Mutations in an antibody Fv designed against a Spirochaeta aurantia protein

The target is the uncharacterized 12.7 kDa protein in the trpE 5' region of Spirochaeta aurantia.

Target sequence: MATDASYAAFVVDQAGPRLRVRVGRMFGEYALYVDEKVVGFLCDNRTLLKPTDAGREFFENPEIGHPYPGAKDYWVADDVVEEAPRFQDLLRVTAAALPAPKPRKAKTKTPGAQP

Starting Fv, with VH and VL each numbered sequentially: VH: QVQLVQSGAEVKKPGASVKVSCKASGYTFTDYKMNWVRQAPRQGLEWMGMIRAYSETTRYAQKFKDRVTMTRDTSTSTVYMELSSLRSEDTAVYYCAREFYQSSGVERIDYWGQGTLVTVSS VL: DIVMTQTPLSLSVTPGQPASISCRSSESLLHISRKNYLYWYLHKPGQPPQLLIYLASKRASGVPDRFSGSGSGTDFTLKISRVEAEDVGVYYCMQMHTYPDTFGGGTKVEIK

Co-folded model of the target and the binder:
Amino acid sequence: MATDASYAAFVVDQAGPRLRVRVGRMFGEYALYVDEKVVGFLCDNRTLLKPTDAGREFFENPEIGHPYPGAKDYWVADDVVEEAPRFQDLLRVTAAALPAPKPRKAKTKTPGAQP
Amino acid sequence: QVQLVQSGAEVKKPGASVKVSCKASGYTFTDYKMNWVRQAPRQGLEWMGMIRAYSETTRYAQKFKDRVTMTRDTSTSTVYMELSSLRSEDTAVYYCAREFYQSSGVERIDYWGQGTLVTVSS
Amino acid sequence: DIVMTQTPLSLSVTPGQPASISCRSSESLLHISRKNYLYWYLHKPGQPPQLLIYLASKRASGVPDRFSGSGSGTDFTLKISRVEAEDVGVYYCMQMHTYPDTFGGGTKVEIK
Repeated sequence: MATDASYAAFVVDQAGPRLRVRVGRMFGEYALYVDEKVVGFLCDNRTLLKPTDAGREFFENPEIGHPYPGAKDYWVADDVVEEAPRFQDLLRVTAAALPAPKPRKAKTKTPGAQP
Repeated sequence: QVQLVQSGAEVKKPGASVKVSCKASGYTFTDYKMNWVRQAPRQGLEWMGMIRAYSETTRYAQKFKDRVTMTRDTSTSTVYMELSSLRSEDTAVYYCAREFYQSSGVERIDYWGQGTLVTVSS
Repeated sequence: DIVMTQTPLSLSVTPGQPASISCRSSESLLHISRKNYLYWYLHKPGQPPQLLIYLASKRASGVPDRFSGSGSGTDFTLKISRVEAEDVGVYYCMQMHTYPDTFGGGTKVEIK
């Protein structure tokens, strides 16, 4: 199972500006970050978001998915992703409902990394 | 013929509140976001926050979040910005400004209202 | 908050001559989608601000082609190839990359 780089690029484009959005690669899949909080995963070309009370109103009957065997329940948000403004609001309220990440020291780029 | 028509100038005392209206026409109101930006005398532009007309979802600059409330009325295509606990430094021209975002990655604030002068004097 | 620094603070330009305005951001405005969320506005006295350039380099509808934007990351430039009397006003850069939106301090353009 894997997620295409083009799918990950599509999801990031749908997230729009004003959010600090990025993806991190994980064994052919991606972790989705907002403000350095993991808000979900991109798995098998699907978007899986952490359930939160604030995010619930964005779904009528959310399908449940799991990014890997034994993972907690996640909401499949594929239909919401297709509507960029709705997806952006969902990401914002999901990230707001999650605990702040630990403060990070400034990272230095590993010497010799290819540009 | 996009138009954003704002309510008239207001004079307020410190500690009072002001509610500025912005009536939109010439486009589908619920398809856009509305931003509020102010300019104090001899100062630059300052973004205050935005509201989605569709859902009334808001986001405020941290500086204002405890004093500002943005609402909308879809039946009149009107956005409101209320600023409470006014101070003399809140004296400014307040603008509403429409945000175009019909597809991802093309967001821009394109049309602005005429501005509403709010004067806060002791 | 992302700090936006404009230079110069003011310009006096002979009509027909070029003008160039710089905007530097404290953080990169290059989104992971490869778009720069940088905007240019002209604020004429007695008028609301007018959008000139969006996404660093795209001209807004109705904006003359003498206006052009360029740059990426943290350094951006607005150029006016031939300044006209109607171009007088204060120019602002603005970023929409990271909440909250922030403006530069402005560059006043006058005719000499």

All structures and effects on binding described here come from computation rather than measurement.

Trial 1 introduces VH S104A in CDR-H3, and predicted binding comes out stronger than for the starting design. The starting Fv cannot be placed reliably on the target, whereas the variant can, with VH A104 just grazing target D13. So faint a contact does not explain why removing the hydroxyl helps. The variant becomes the current lead.

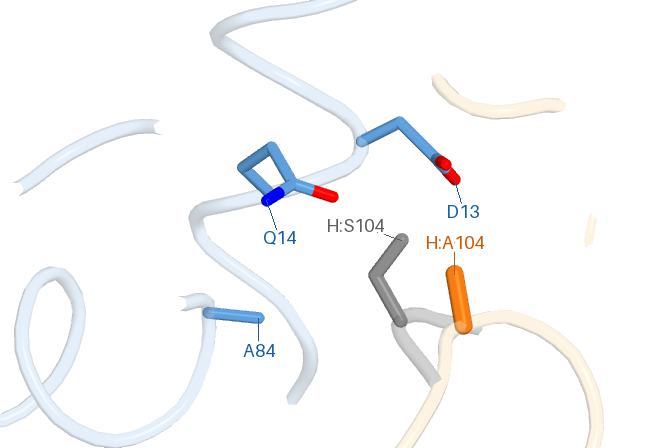
VH S104A with target D13, Q14 and A84, showing the old side chain in gray, the new one in orange and target residues in blue. Only one of the repeated predictions is pictured each time, with dashes for its possible hydrogen bonds; only those that persist from model to model count as bonds in the text.

In trial 2, the variant with VH R52Y and VL Y37H loses heavily to the current lead on predicted affinity. In the lead, VH R52 in CDR-H2 lies against target P85 and forms a salt bridge with D89 on the same helix, while VL Y37 in CDR-L1 rests on target P17. Tyrosine cannot supply that salt bridge, and histidine offers the proline a smaller, more polar ring. Either change could contribute, but the variant has no dependable binding mode to examine, and both are discarded.

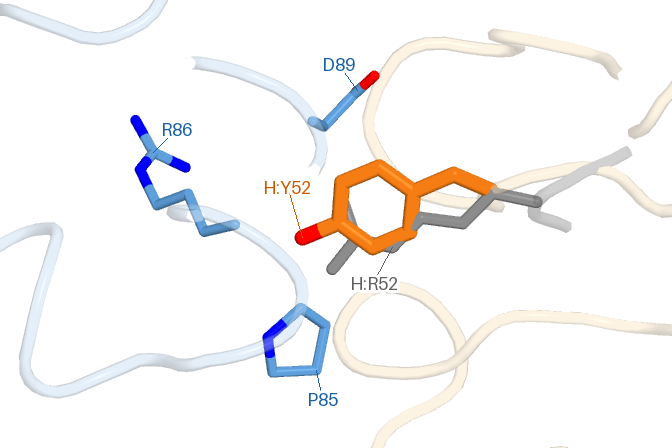
VH R52Y with target P85, R86 and D89.

In trial 3, the form carrying VH T57L, VL H31F and VL M96L is predicted to perform far worse than the current lead. Beforehand, VH T57 touches target D89, VL H31 hydrogen-bonds to the backbone of target G16, and VL M96 lies along target P17 and R18, pairing with the R18 backbone. Afterwards, the position of the Fv is uncertain. Phenylalanine cannot make the histidine's hydrogen bond, and branched leucine may fit the target loop less well than methionine, though neither effect is isolated.

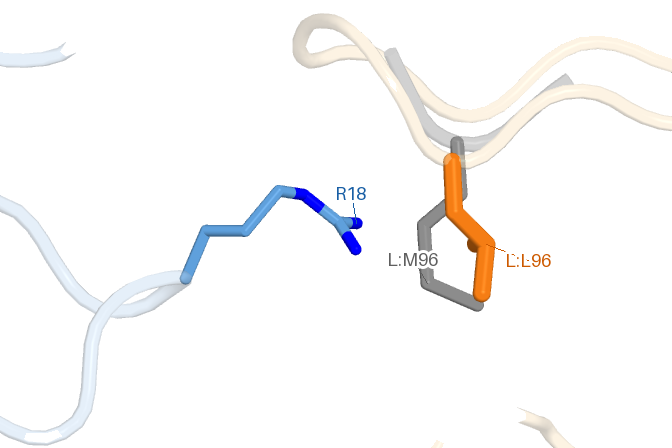
VL M96L with target R18, the previous binder superimposed on the new pose.

Trial 4 combines VH R52I, VL M96D and VL Y99E, and computed binding comes out much weaker than for the current lead. In the lead, VL M96 and VL Y99 of CDR-L3 both pack against target R18 and hydrogen-bond to its backbone. Acidic replacements might seem suited to an arginine, yet no convincing complex forms. Lost packing in CDR-L3 may be responsible, as may removal of the VH R52 contacts with target P85 and D89. The lead is unchanged.

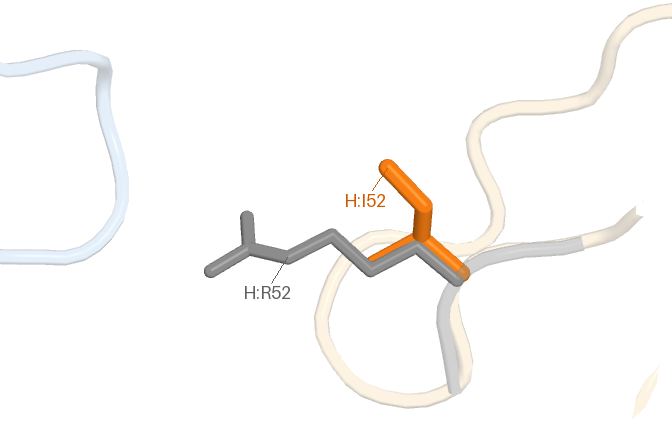
VH R52I, with the previous binder overlaid on the new pose and no target residue near enough to draw.

In trial 5, the variant with VH Y101S, VH A104S and VH E107Y wins on predicted affinity by a wide margin over the current lead. All three positions are in CDR-H3. Where VH E107 lay against target P17, VH Y107 spreads across target D13, G16, P17 and A84 and hydrogen-bonds to the D13 backbone. The smaller VH S101 keeps the contact with target P85. VH S104, which reverses trial 1, now touches target F10 and hydrogen-bonds to target Q14.

Elsewhere, VH K33 exchanges an unfavorable approach to target R18 for a salt bridge with target D89, and VH R59 loses a hydrogen bond to the target R18 backbone. An aromatic ring plausibly covers the glycine and proline surface better than a carboxylate, but the gain belongs to the mutations as a group. All are carried forward.

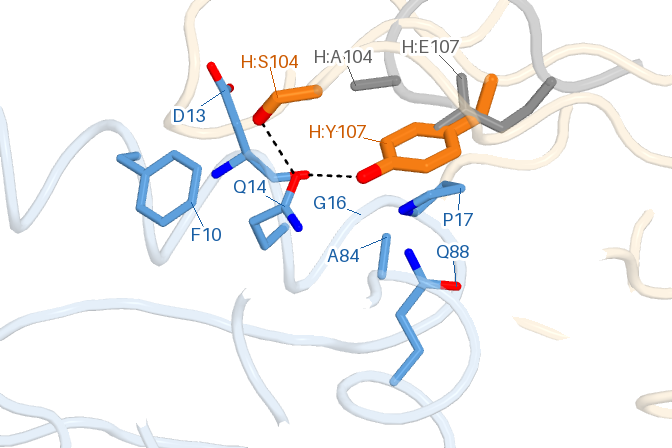
VH E107Y and VH A104S with target F10, D13, Q14, G16, P17, A84 and Q88.

In trial 6, the VH S101R form is expected to perform far worse than the current lead. The serine sits against target P85, whereas the arginine only brushes target A84. VH K33 also leaves target P85 and D89 and again approaches the like charge of target R18. This single mutation suggests that a long, basic side chain fits poorly here and disturbs neighboring contacts, and serine is retained.

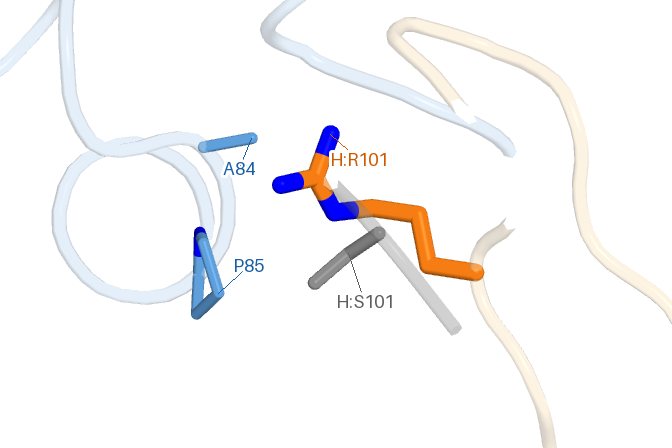
VH S101R with target A84 and P85.

Trial 7 makes VH M50Y and VH R59Q in CDR-H2, and modelled binding comes out about equal to that of the current lead. The tyrosine meets target R18 as the methionine did, and the glutamine stays against target R92 without the arginine's charge repulsion. VH R52 and VH Y107 gain hydrogen bonds to target Q88, but VH K33 loses its salt bridge with target D89 and nears target R18. These changes may offset one another, and neither mutation is kept.

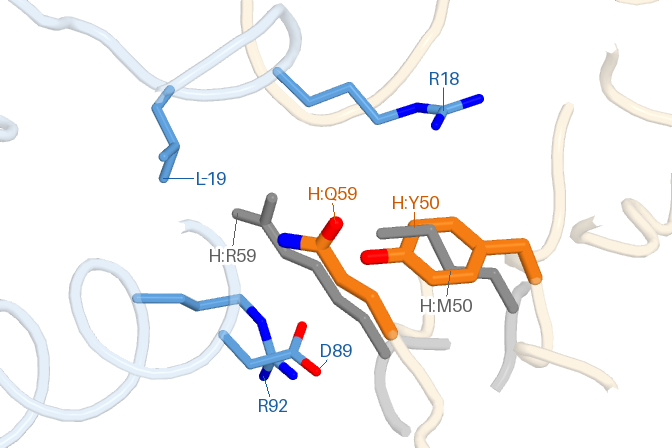
VH R59Q and VH M50Y with target R18, L19, D89 and R92.

In trial 8, the VL H97R variant falls far behind the current lead on predicted affinity. VL H97 in CDR-L3 makes a main-chain hydrogen bond with target R18, and with arginine in its place the Fv no longer docks reliably. A backbone contact does not itself explain a side-chain preference. One possibility is that added positive charge is unwelcome beside a target loop bearing R18 and R20.

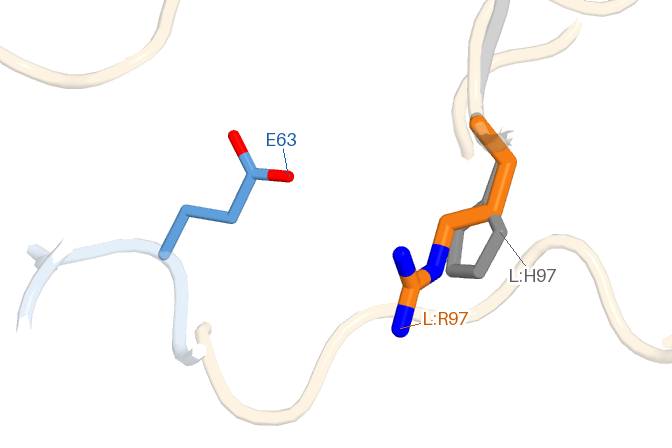
VL H97R with target E63, the previous binder superimposed on the new pose.

In trial 9, the form with VH R52S, VH T57L and VL H97Y is predicted to perform on a par with the current lead. VH S52 gives up the arginine's packing against target P85 and R86 for a hydrogen bond to target D89. The larger VH L57 extends from target D89 to R92 and V93, and VL Y97 preserves the backbone bond to target R18. VH D31 gains a salt bridge with target R86, but VH M50, VH S101 and VH S104 lose contacts with target R18, P85 and Q14, respectively. The trade appears even, and the lead stands.

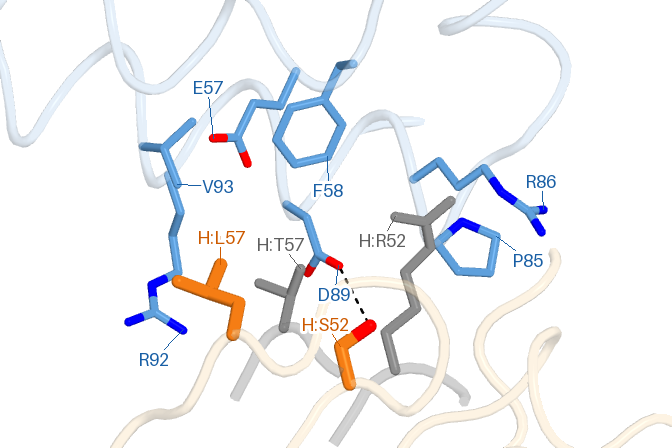
VH T57L and VH R52S with target E57, F58, P85, R86, D89, R92 and V93.

Trial 10 repeats VH R52S and VH T57L with VL H97F, and predicted binding again comes out level with the current lead. The mutated positions make the same contacts as in trial 9, with similar gains and losses around them. The two variants differ only by a hydroxyl at VL 97, which therefore seems to matter little, as suits a contact made through the backbone. These mutations are also set aside.

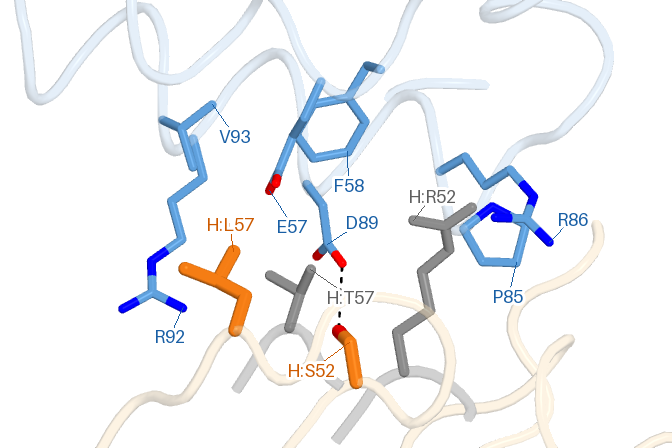
VH T57L and VH R52S in the VL H97F variant, with target residues including P85, R86, D89, R92 and V93.

In trial 11, the variant with VH K33Y, VH T57L and VL H31S loses by a large margin to the current lead on computed affinity. Its placement on the target is unresolved. Tyrosine removes the charge with which VH K33, in CDR-H1 beside target P85, pairs with target D89. Serine may be too short to reach the target G16 backbone as VL H31 does. Since VH T57L is tolerated in trials 9 and 10, the other two mutations are the likelier causes.

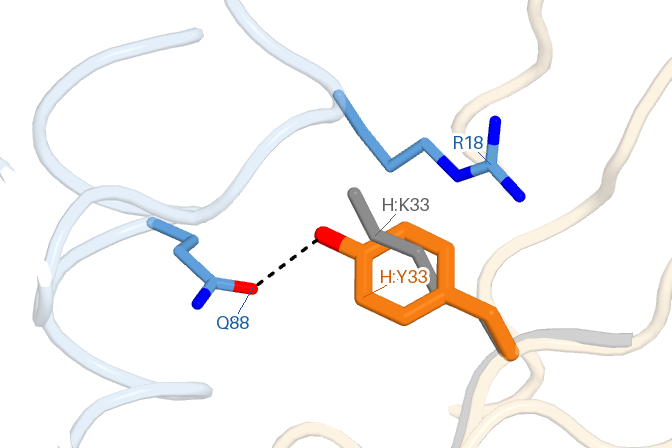
VH K33Y with target R18 and Q88, the previous binder overlaid on the new pose.

In trial 12, the form carrying VH S101K and VL S33N is modelled as performing much worse than the current lead. VL S33 in CDR-L1 only skims target V12 and D13, while the asparagine packs against D13 and hydrogen-bonds to it. However, VH K101 slips off target P85 and scarcely reaches target A84, and VH K33 again trades target D89 for proximity to target R18. The resemblance to trial 6 points to the long, basic residue at VH 101 as the probable cause.

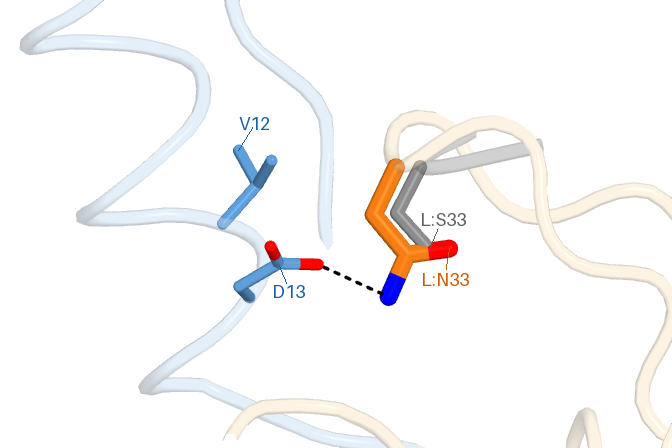
VL S33N with target V12 and D13.

Trial 13 introduces VH T57S, VH E99A and VL H97E, and predicted binding comes out far weaker than for the current lead. In the lead, VH T57 touches target D89, VH E99 in CDR-H3 forms a salt bridge with target R18, and VL H97 bonds to that arginine's backbone. The variant yields no trustworthy complex. Depriving target R18 of an acidic partner is a plausible cause, although the other mutations may share in the loss.

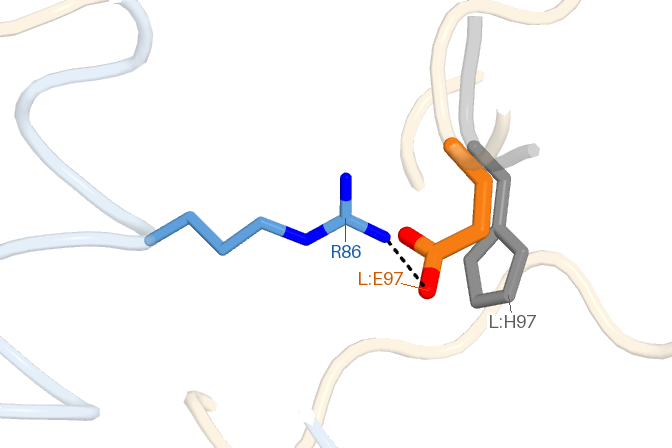
VL H97E with target R86, the previous binder superimposed on the new pose.

In trial 14, the variant with VH R52F and VH T57N wins on predicted affinity against the current lead. The partners are unchanged: VH F52 lies against target P85 and R86, and VH N57 against target D89. The contacts alone thus do not explain the gain. Phenylalanine may cover the proline without placing a positive charge beside target R86, and asparagine may suit the polar surface at target D89. Both mutations are kept.

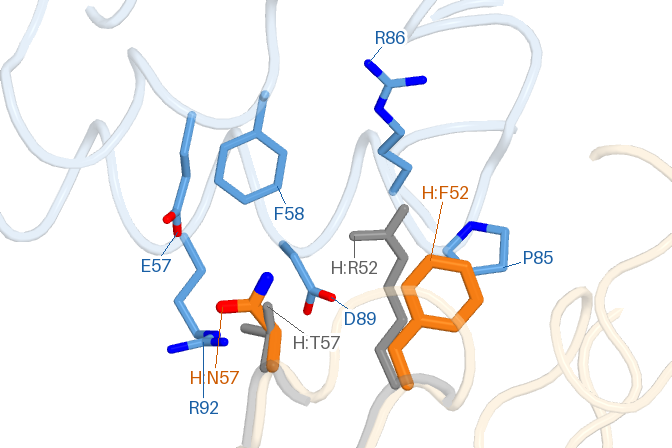
VH R52F and VH T57N with target E57, F58, P85, R86, D89 and R92.

The trial 14 variant is the best design overall, differing from the start by VH R52F, VH T57N, VH Y101S and VH E107Y. It is predicted to bind far better than the starting Fv, through a confidently modelled interface.

Final sequence: VH: QVQLVQSGAEVKKPGASVKVSCKASGYTFTDYKMNWVRQAPRQGLEWMGMIFAYSENTRYAQKFKDRVTMTRDTSTSTVYMELSSLRSEDTAVYYCAREFSQSSGVYRIDYWGQGTLVTVSS VL: DIVMTQTPLSLSVTPGQPASISCRSSESLLHISRKNYLYWYLHKPGQPPQLLIYLASKRASGVPDRFSGSGSGTDFTLKISRVEAEDVGVYYCMQMHTYPDTFGGGTKVEIK

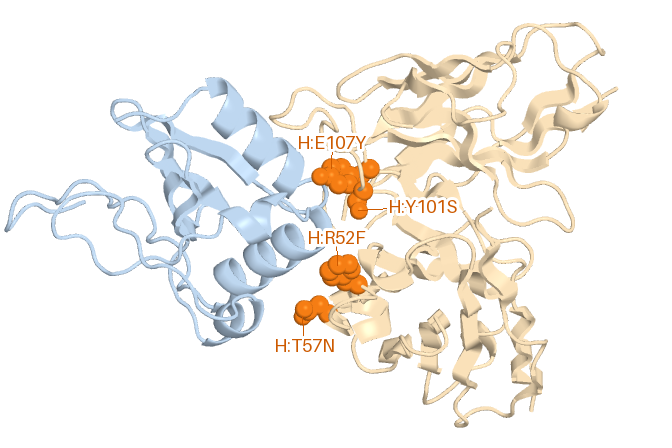
The final complex, with the target in pale blue, the Fv in pale orange and side chains that differ from the start as orange spheres.

The predictions favor a binder that grips both the target loop from G16 to R20 and the helix from A84 to R92. On the loop, target R18 takes acidic partners at VH E99 and VL D101, packing from VH M50, VL M96 and VL Y99, and backbone hydrogen bonds from CDR-L3. Target P17 is covered by the aromatic VH Y107 and VL Y37, while the polar VL H31 and VH S104 hydrogen-bond to target G16 and nearby Q14. Salt bridges from VL E27 to target R20 and from VL K35 to target D13 flank this patch.

On the helix, the favored combination is a small serine at VH 101 and phenylalanine at VH 52 against target P85, with lysine at VH 33 and asparagine at VH 57 against target D89. The clearest things to avoid are long, basic side chains at VH 101 and arginine at VL 97. On the less direct evidence of combined mutations, the predictions also disfavor acidic residues at VL 96, 97 and 99 and replacement of VH K33, VH E99, VL H31 or VL Y37.